Student: The target is a bacterial HNH nuclease domain-containing protein: MAHQVNRTLLNEPFDQLIVLYVWSKATIIPKHDQNEIRKDRCGAWIKFADYGNVNSEYGWEIDHEKPVAKGGTDDLKNLQPLHWRNNRGKGDNWPDWTCSYKSSK

The starting nanobody, numbered sequentially along its chain, is: QVQLQESGGGLVQAGGSLRLSCAASGRTISDYIMGWFRQAPGKEREFVATILPDGDETYYTDSVKGRFTISRDNAKNTVYLQMNSLKPDDTAVYYCAALNTRPPTSPGGRHETYWGQGTQVTVSS

Here is the predicted structure of the unmutated complex.
Amino acid sequence: MAHQVNRTLLNEPFDQLIVLYVWSKATIIPKHDQNEIRKDRCGAWIKFADYGNVNSEYGWEIDHEKPVAKGGTDDLKNLQPLHWRNNRGKGDNWPDWTCSYKSSK
Amino acid sequence: QVQLQESGGGLVQAGGSLRLSCAASGRTISDYIMGWFRQAPGKEREFVATILPDGDETYYTDSVKGRFTISRDNAKNTVYLQMNSLKPDDTAVYYCAALNTRPPTSPGGRHETYWGQGTQVTVSS
């Protein structure tokens, strides 16, 4: 069975505490509530409440830095927060990939 | 595996305070993400607060910010939730949760959240 985006190695939803831990890796935006809104590594703004929401401008997902397809695991160091558009643009590209989306401010 | 026992719940008047404790055993919690969740009758379990192992960074749901404080004492292997300015809407069973940040030892293993059995908090108006 092919691995699905925003899923564990076993294609299960991530536990809530993992979601919060991965969120904490996202870049803090000065003068904004870090519990509500942050940036992914590409500069795309993401909202905590929009986790997994691909219909939101601020939707984000947990991505395996080293993709599962290339042997990546659910180790917490291998998990990063990405805006859903950047997650789609990355796909299974690793270690070399480019950002697809950046918020204008 | 880690086992969690909550205590400190009870009945309190609106505006009052309670301090919940979550005693951990079986594992030390220094490398664990620790959190509090709550579940009111007829509602889904909701996130309340978390404290991360590195740097003790904390997060709170909006409805408790400024009123609740999560803390941990690794020497006592215990996590606390200080709840001030309590409101009737805070009435719920409060659950302690723990997730080990160390890599799983089993091939293909996963990080799992462990839950306590809960402690009832009732805030009367």
């Amino acid at each position: 069975m092919a691995h699905q985006v925003n899923r564990t190695l076993l294609n299960e939803p991530f536990d809530q505490l993992i979601v919060l831990y991965v969120w904490s890796k996202a870049t803090i935006i000065p003068k904004h509530d870090q519990n509500e809104i942050r940036k992914d590594r590409c500069g795309a703004w993401i909202k905590f409440a929009d986790y997994g929401n691909v219909n939101s401008e601020y939707g984000w997902e947990i991505d395996h830095e080293k993709p599962v397809a290339k042997g990546g695991t659910d180790d917490l160091k291998n998990l990063q927060p990405l805006h859903w558009r950047n997650n789609r643009g990355k796909g299974d590209n690793w270690p070399d990939w480019t950002c697809s989306y950046k918020s204008s401010k | 595996q880690v086992q969690l026992q909550e205590s400190g719940g009870g009945l309190v008047q609106a505006g009052g305070s309670l301090r919940l404790s979550c005693a951990a055993s079986g594992r030390t919690i220094s490398d664990y993400i620790m959190g509090w969740f709550r579940q009111a009758p007829g509602k889904e379990r909701e996130f309340v607060a978390t404290i991360l192992p590195d740097g003790d960074e904390t997060y709170y749901t909006d409805s408790v910010k400024g009123r609740f404080t999560i803390s941990r004492d690794n020497a006592k292997n215990t996590v606390y939730l200080q709840m001030n300015s309590l409101k009737p809407d805070d009435t719920a069973v409060y659950y302690c949760a723990a997730l080990n940040t160390r890599p799983p030892t089993s091939p293909g293993g996963r990080h799992e959240t462990y839950w306590g059995q809960g402690t009832q908090v009732t805030v009367s108006s």

Tutor: However plausible they seem, all structures and binding effects here are computed, not measured.

Student: The first step is I33M+P103E+P104R. In the binder's CDR1, I33 lies against target L17 and Y21; in CDR3, P103 meets target D75 and P104 has no steady partner. Which binds more strongly, variant or starting design?

Tutor: The variant is predicted to be stronger and becomes the working design. M33 additionally reaches target L20, E103 has no lasting contact, and R104 forms a salt bridge with target D75. Wider hydrophobic coverage and charge pairing could both help, but their contributions aren't separated.

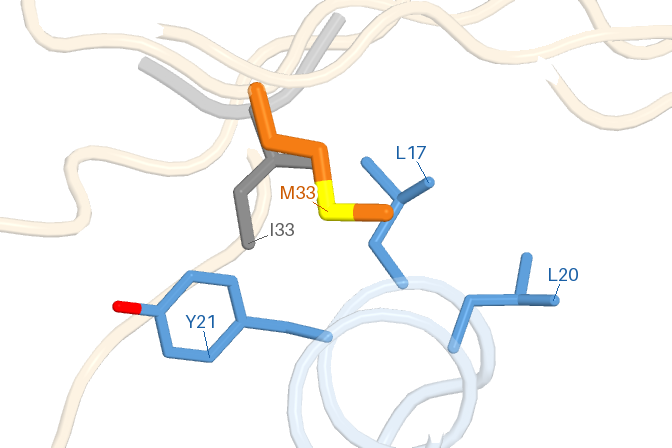
I33M near target L17, L20 and Y21, with the old side chain gray, the new one orange and target residues blue. Throughout, dashed lines are the polar contacts of just the one model drawn; the description keeps to bonds found in a majority of the models.

Student: L99 in CDR3 rests against target L17 and I18. In which direction does L99A push binding?

Tutor: Sharply downward, by prediction, so L99 stays. Alanine keeps L17 but loses I18, and the pose shifts. Leucine's bulk probably anchors the binder against this hydrophobic, helical surface.

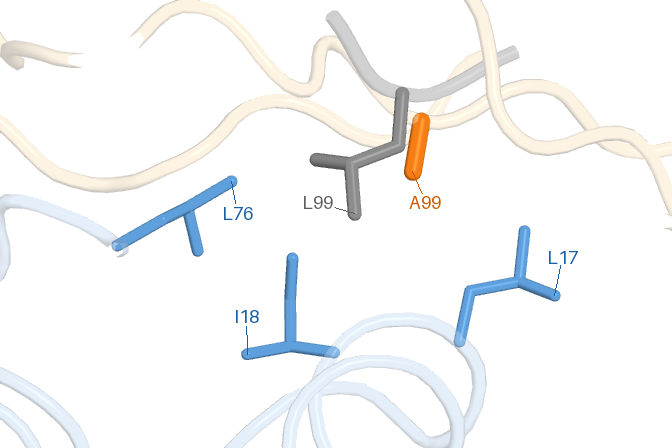
L99A beside target L17, I18 and L76.

Student: In CDR2, T50 grazes target L17 and L20, and Y59 contacts target L20 and N35. Should T50F+Y59Q count as a gain-of-binding variant?

Tutor: No, it loses a great deal of predicted binding and is set aside. F50 meets target L17, L20 and Y21, and Q59 hydrogen-bonds to target S24, but in a different pose. The ring may be too large for the original fit, though either mutation could be responsible.

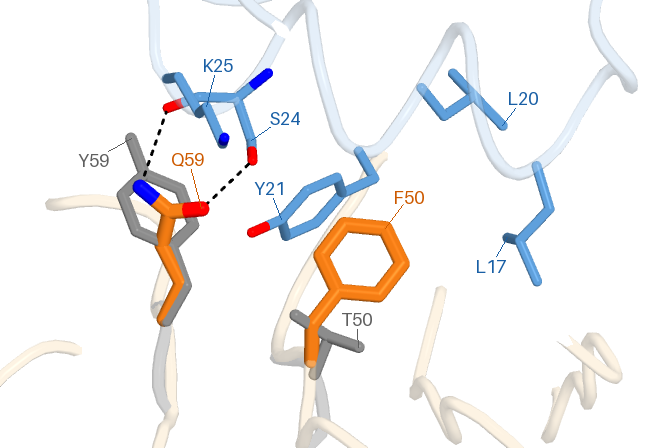
T50F+Y59Q near target L20, Y21 and S24, with the old binder laid onto the new pose.

Student: L52Y+Y59I+L99D changes those same Y59 and L99 contacts, plus CDR2's L52, which skims target S24. Would dropping it mean missing a better binder?

Tutor: No, drop it; predicted binding falls steeply. The pose is too uncertain to describe contacts. Burying aspartate against target L17 and I18 would be costly, making L99D a suspect without clearing the others.

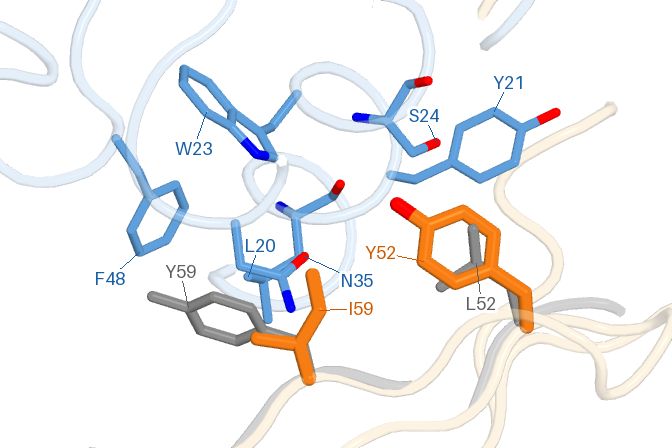
L52Y and Y59I laid onto the earlier pose, near target L20, W23 and S24.

Student: Y59F+L99Y+G108T revisits both positions and alters CDR3's G108, which brushes target L9 and T73. Is binding worse or better?

Tutor: Worse in the prediction, so nothing carries forward. F59 adds target W23, Y99 adds target L76, and T108 grazes target L10. However, binder H111 loses its hold on target D75 and L76. Perhaps the larger residue at 99 crowds it out.

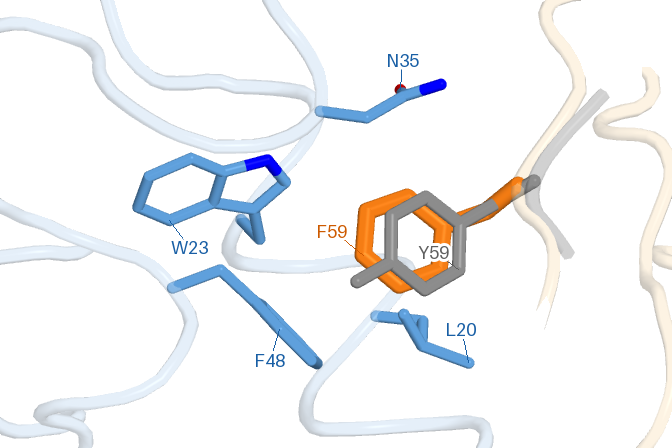
Y59F among target L20, W23, N35 and F48.

Student: In CDR3, G109 makes a backbone-to-backbone hydrogen bond with target D75, and T113 hydrogen-bonds to target D15. Does G109T+T113N damage the interface?

Tutor: Yes, predicted binding suffers, and we keep the working design. N113 still bonds to D15 and adds target L17, but T109 loses the backbone bond and only skims target D74. Threonine may restrict a loop shape that glycine allows.

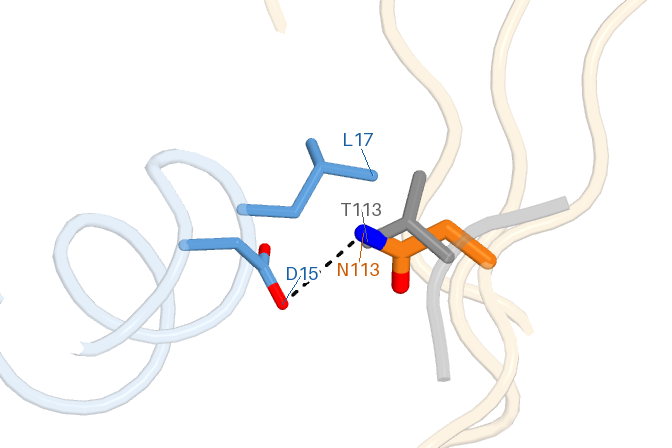
T113N beside target D15 and L17.

Student: R104 lies against target D75 and forms that salt bridge. How does R104K rank against the working design?

Tutor: Their predicted binding looks equivalent, and R104 stays. Lysine still touches D75 without the salt bridge, suggesting that this particular pairing contributes little.

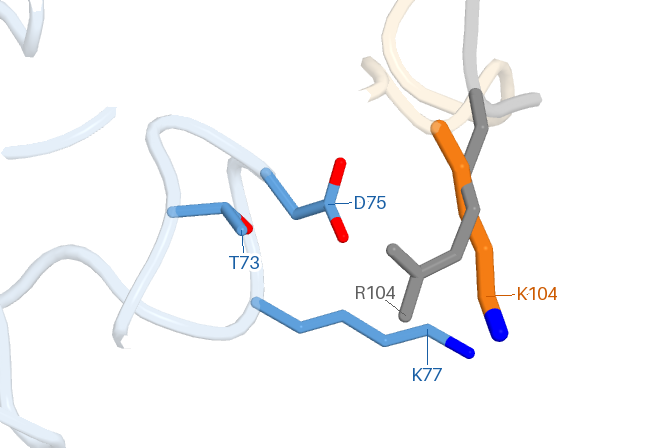
R104K near target T73, D75 and K77.

Student: T101 in CDR3 sits against target Y21 and L76, and T113 bonds to target D15. Which way does T101V+T113I move binding?

Tutor: Upward, as modelled, giving a new working design. V101 keeps the same neighbours, while I113 trades the hydrogen bond for close contact with target D15 and L17. Both mutations remove a hydroxyl beside hydrophobic target residues, which probably makes burial easier; neither can take sole credit.

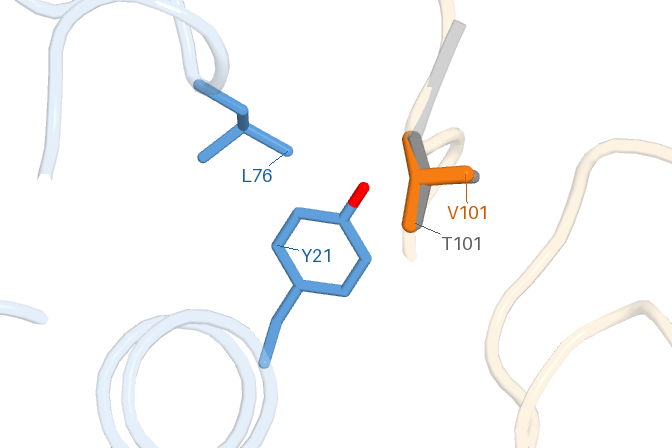
T101V between target Y21 and L76.

Student: Y59 now contacts target L20, W23, S24 and N35 and hydrogen-bonds to target R38. G108 brushes target L9 and L10, and G109 target D74. Does Y59F+G108D+G109E gain binding?

Tutor: No, it is predicted to be neutral and isn't adopted. F59 loses S24 and the R38 bond but reaches target F48, while neither acidic residue finds a steady partner. Unless effects cancel, the tyrosine hydroxyl and both glycines seem dispensable in this design.

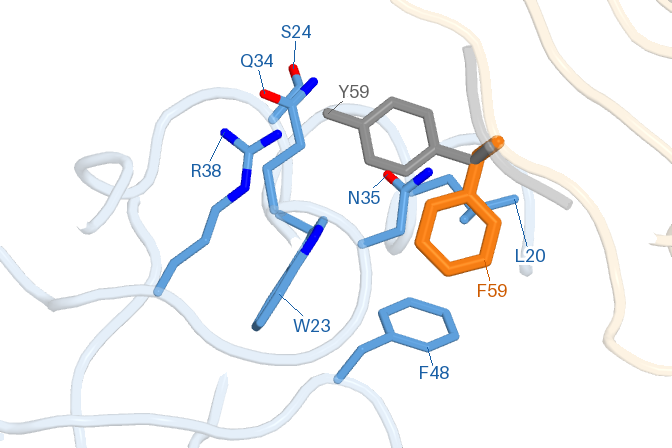
Y59F near target L20, W23, R38 and F48.

Student: T105 in CDR3 hydrogen-bonds to target D75 through both backbone and side chain. If I drop T105L, do I miss a better binder?

Tutor: Yes, keep it; it is predicted to bind better and becomes the working design. Leucine retains the backbone bond and lies along target D74 and D75. Binder H111 gains a bond to target L76's backbone, while R104 loses D75. A closer loop fit apparently outweighs the lost polar contacts.

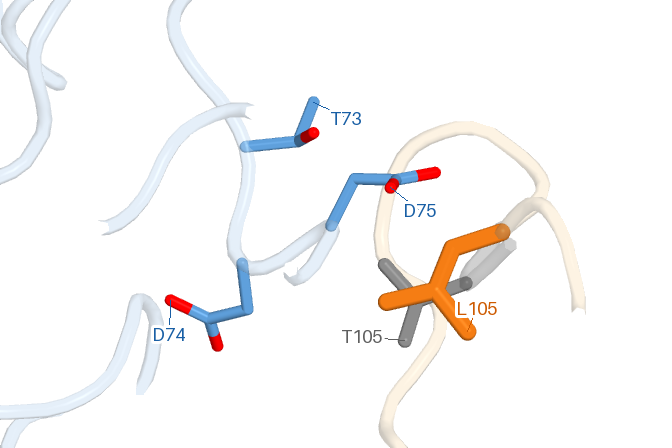
T105L beside target T73, D74 and D75.

Student: L99 now touches target L17, I18 and L76. Is binding better or worse with L99Q?

Tutor: Much worse, by prediction, so leucine remains. Glutamine keeps L17 and I18 and hydrogen-bonds to target D15, but loses L76, as does binder H111's backbone-directed bond. The new bond probably cannot repay burying a polar amide among hydrophobic side chains.

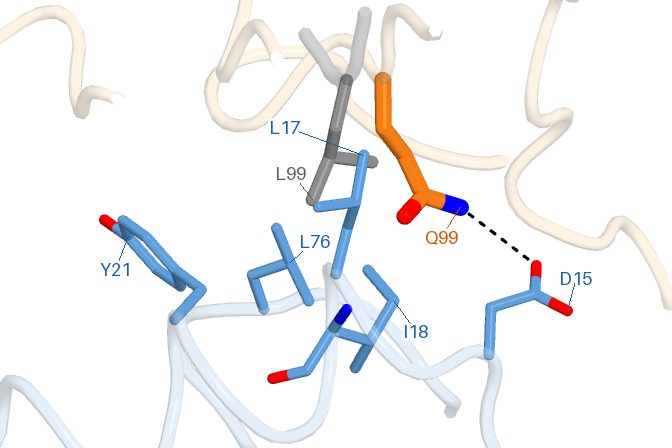
L99Q among target D15, L17, I18 and L76.

Student: CDR2's E57 forms a salt bridge with target R38. In CDR3, A97 grazes target L17, and I113 contacts target D15 and L17. Does E57R+A97G+I113Y harm the interface?

Tutor: Yes, binding is expected to suffer, so we pass. G97 and Y113 keep their predecessors' neighbours, but R57 has no steady contact. Replacing attraction to R38 with a like charge is a plausible cause, though not an isolated one.

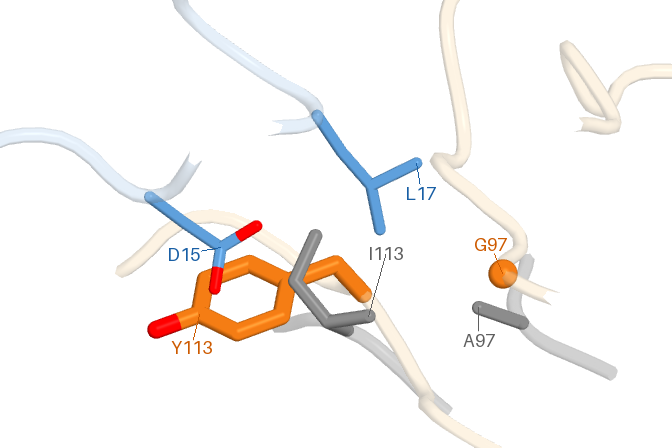
A97G and I113Y near target D15 and L17.

Student: M33 lies against target L20 and Y21. CDR3's H111 touches target L76 and hydrogen-bonds to the backbones of target D74 and L76. Which is stronger, M33I+H111N or the working design?

Tutor: The working design is predicted to be stronger and stays. I33 exchanges L20 for target L17. N111 touches target I18 and L76 and keeps the D74 bond, but loses the L76 bond. Histidine may bridge those backbone groups better, although the reversion at 33 could also matter.

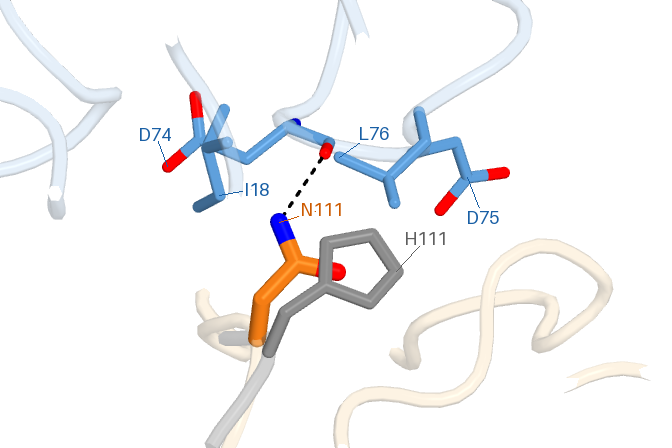
H111N near target I18, D74 and L76.

Student: The backbone of CDR2's T58 hydrogen-bonds to target N35, and G108 skims target L9. Where does T58R+G108S push binding?

Tutor: Downward in the prediction, so neither is kept. R58 only grazes N35, and S108 target L10. Binder L105 and H111 also lose hydrogen bonds to target D75 and L76, respectively. A disturbed CDR3 could explain the decline, but its cause is unclear.

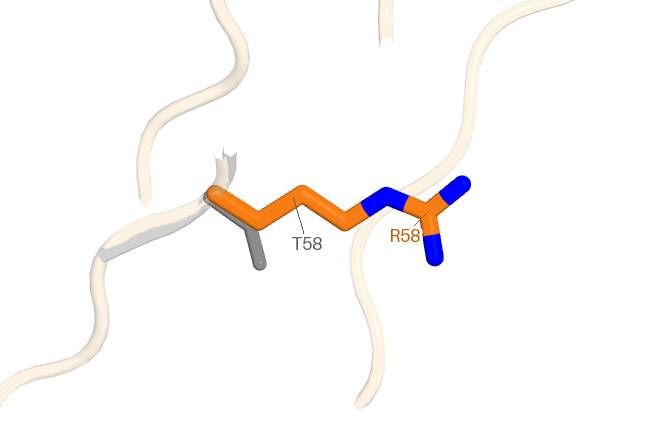
T58R, with no target residue close enough to be drawn.

Student: M33 contacts target L20 and Y21, T50 brushes target L17 and L20, and V101 meets target Y21 and L76. Is M33Y+T50I+V101Y a gain-of-binding variant?

Tutor: No, the predicted loss is large, and it is discarded. No reliable pose emerges. Enlarging these side chains together may overfill the space around the target helix carrying L20 and Y21.

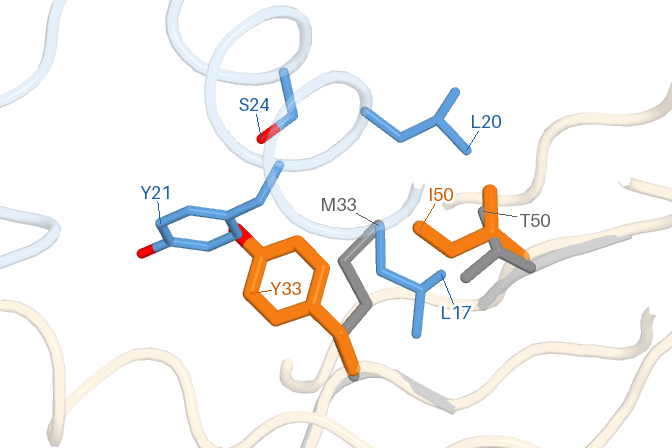
M33Y and T50I laid onto the earlier pose, near target L17, L20 and Y21.

Student: L99I alters the residue touching target L17, I18 and L76. Would I miss a better binder by leaving it out?

Tutor: No, leave it out; predicted binding declines. Isoleucine retains L17 and I18 but misses L76. It matches leucine in size and is just as hydrophobic, but branches nearer the backbone, so shape seems to matter too.

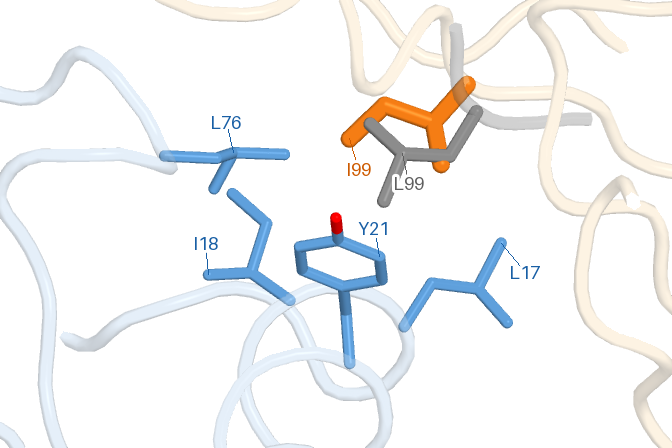
L99I among target L17, I18, Y21 and L76.

Student: T58Y changes the residue whose backbone bonds to target N35. Is binding worse or better?

Tutor: Neither; it is predicted to be about unchanged, and T58 stays. Y58 merely skims N35. That bond therefore seems dispensable, and its loss is unlikely to explain the T58R+G108S result.

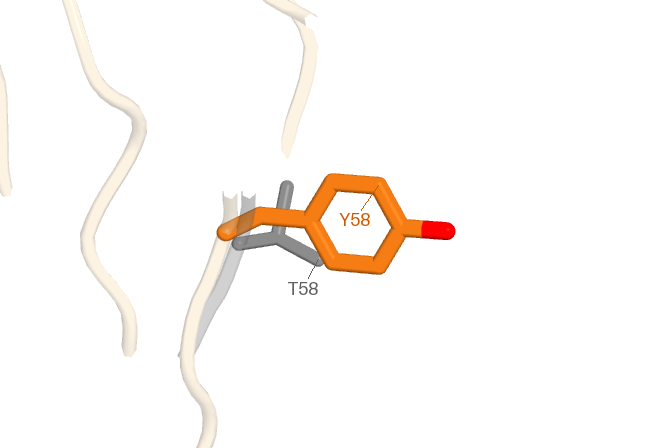
T58Y, with no target residue near enough to be shown.

Student: M33 touches target L20 and Y21, E57 pairs with target R38, and V101 touches target Y21 and L76. Does M33V+E57D+V101T damage the interface?

Tutor: Yes, modelled binding suffers, and the working design stands. D57 preserves the salt bridge, but V33 loses L20 and T101 loses L76. Thinner hydrophobic coverage is the likelier explanation.

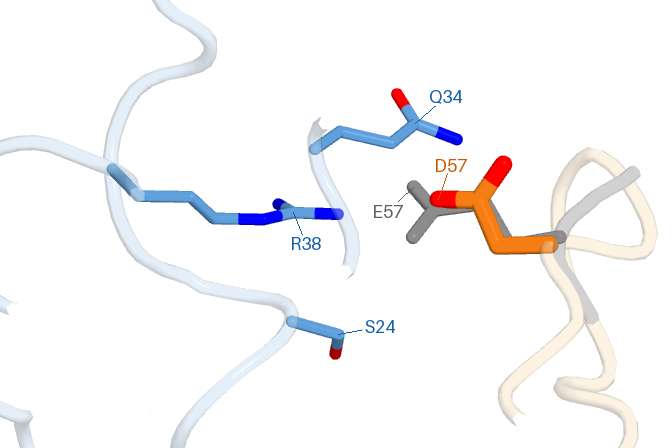
E57D near target S24, Q34 and R38.

Student: Y59 contacts target L20, W23, S24 and N35 and bonds to target R38. How does Y59K rank against the working design?

Tutor: They look equivalent in predicted binding, so Y59 stays. Lysine lies along target L20, W23, N35 and F48 and hydrogen-bonds to N35's backbone. Its long hydrocarbon stem can apparently stand in for the ring.

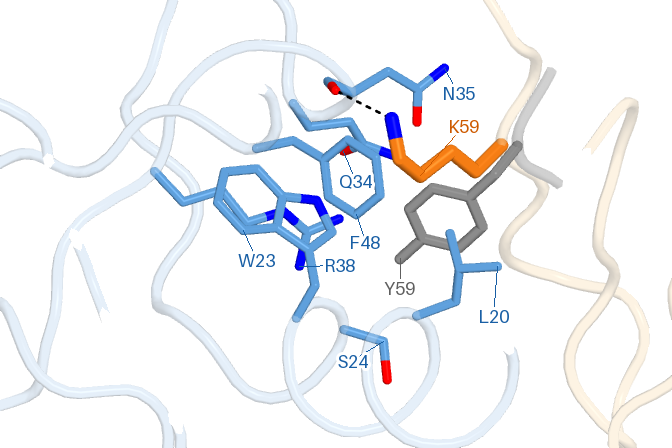
Y59K among target L20, W23, N35 and F48.

Student: Which design comes out best overall?

Tutor: The one carrying I33M+T101V+P103E+P104R+T105L+T113I, predicted to bind far better than the start, with a confidently modelled interface: QVQLQESGGGLVQAGGSLRLSCAASGRTISDYMMGWFRQAPGKEREFVATILPDGDETYYTDSVKGRFTISRDNAKNTVYLQMNSLKPDDTAVYYCAALNVRERLSPGGRHEIYWGQGTQVTVSS

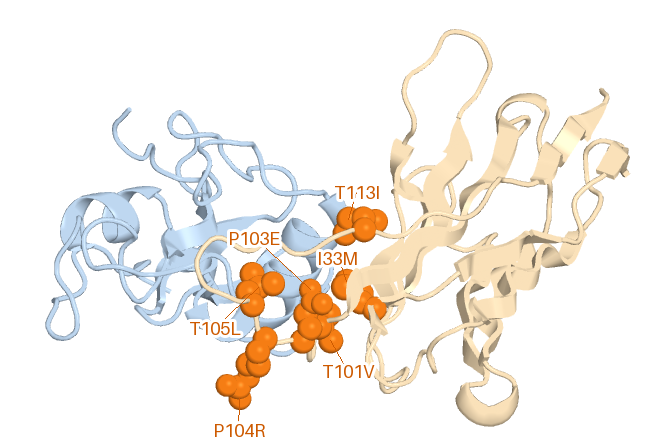
The final complex, with the target pale blue, the binder pale orange and side chains that differ from the start as orange spheres.

Student: What does this target want from a binder?

Tutor: The predictions favor closely fitted hydrophobic side chains over target L17, I18, L20, Y21 and L76. Leucine at binder position 99 has the clearest support, since alanine, glutamine and isoleucine each weaken predicted binding alone. Around it, they favor M33, V101 and I113, though only tested in combinations, with framework F37 and F47 also covering the helix.

At the target's D74 to L76 stretch, they favor leucine at binder 105 and, less certainly, histidine at 111, both making hydrogen bonds that involve backbone atoms. Binder E57, K65 and R110 pair with target R38, D33 and E12, though none is tested alone. There is latitude at binder 58, at 104 for lysine, and at 59 for lysine or probably phenylalanine.

The predictions argue against shrinking, reshaping or adding polarity to binder 99 and, more tentatively, against crowding 33, 50 and 101 or reversing the charge at 57. Here, an added hydrogen bond appears to be a poor trade for hydrophobic fit.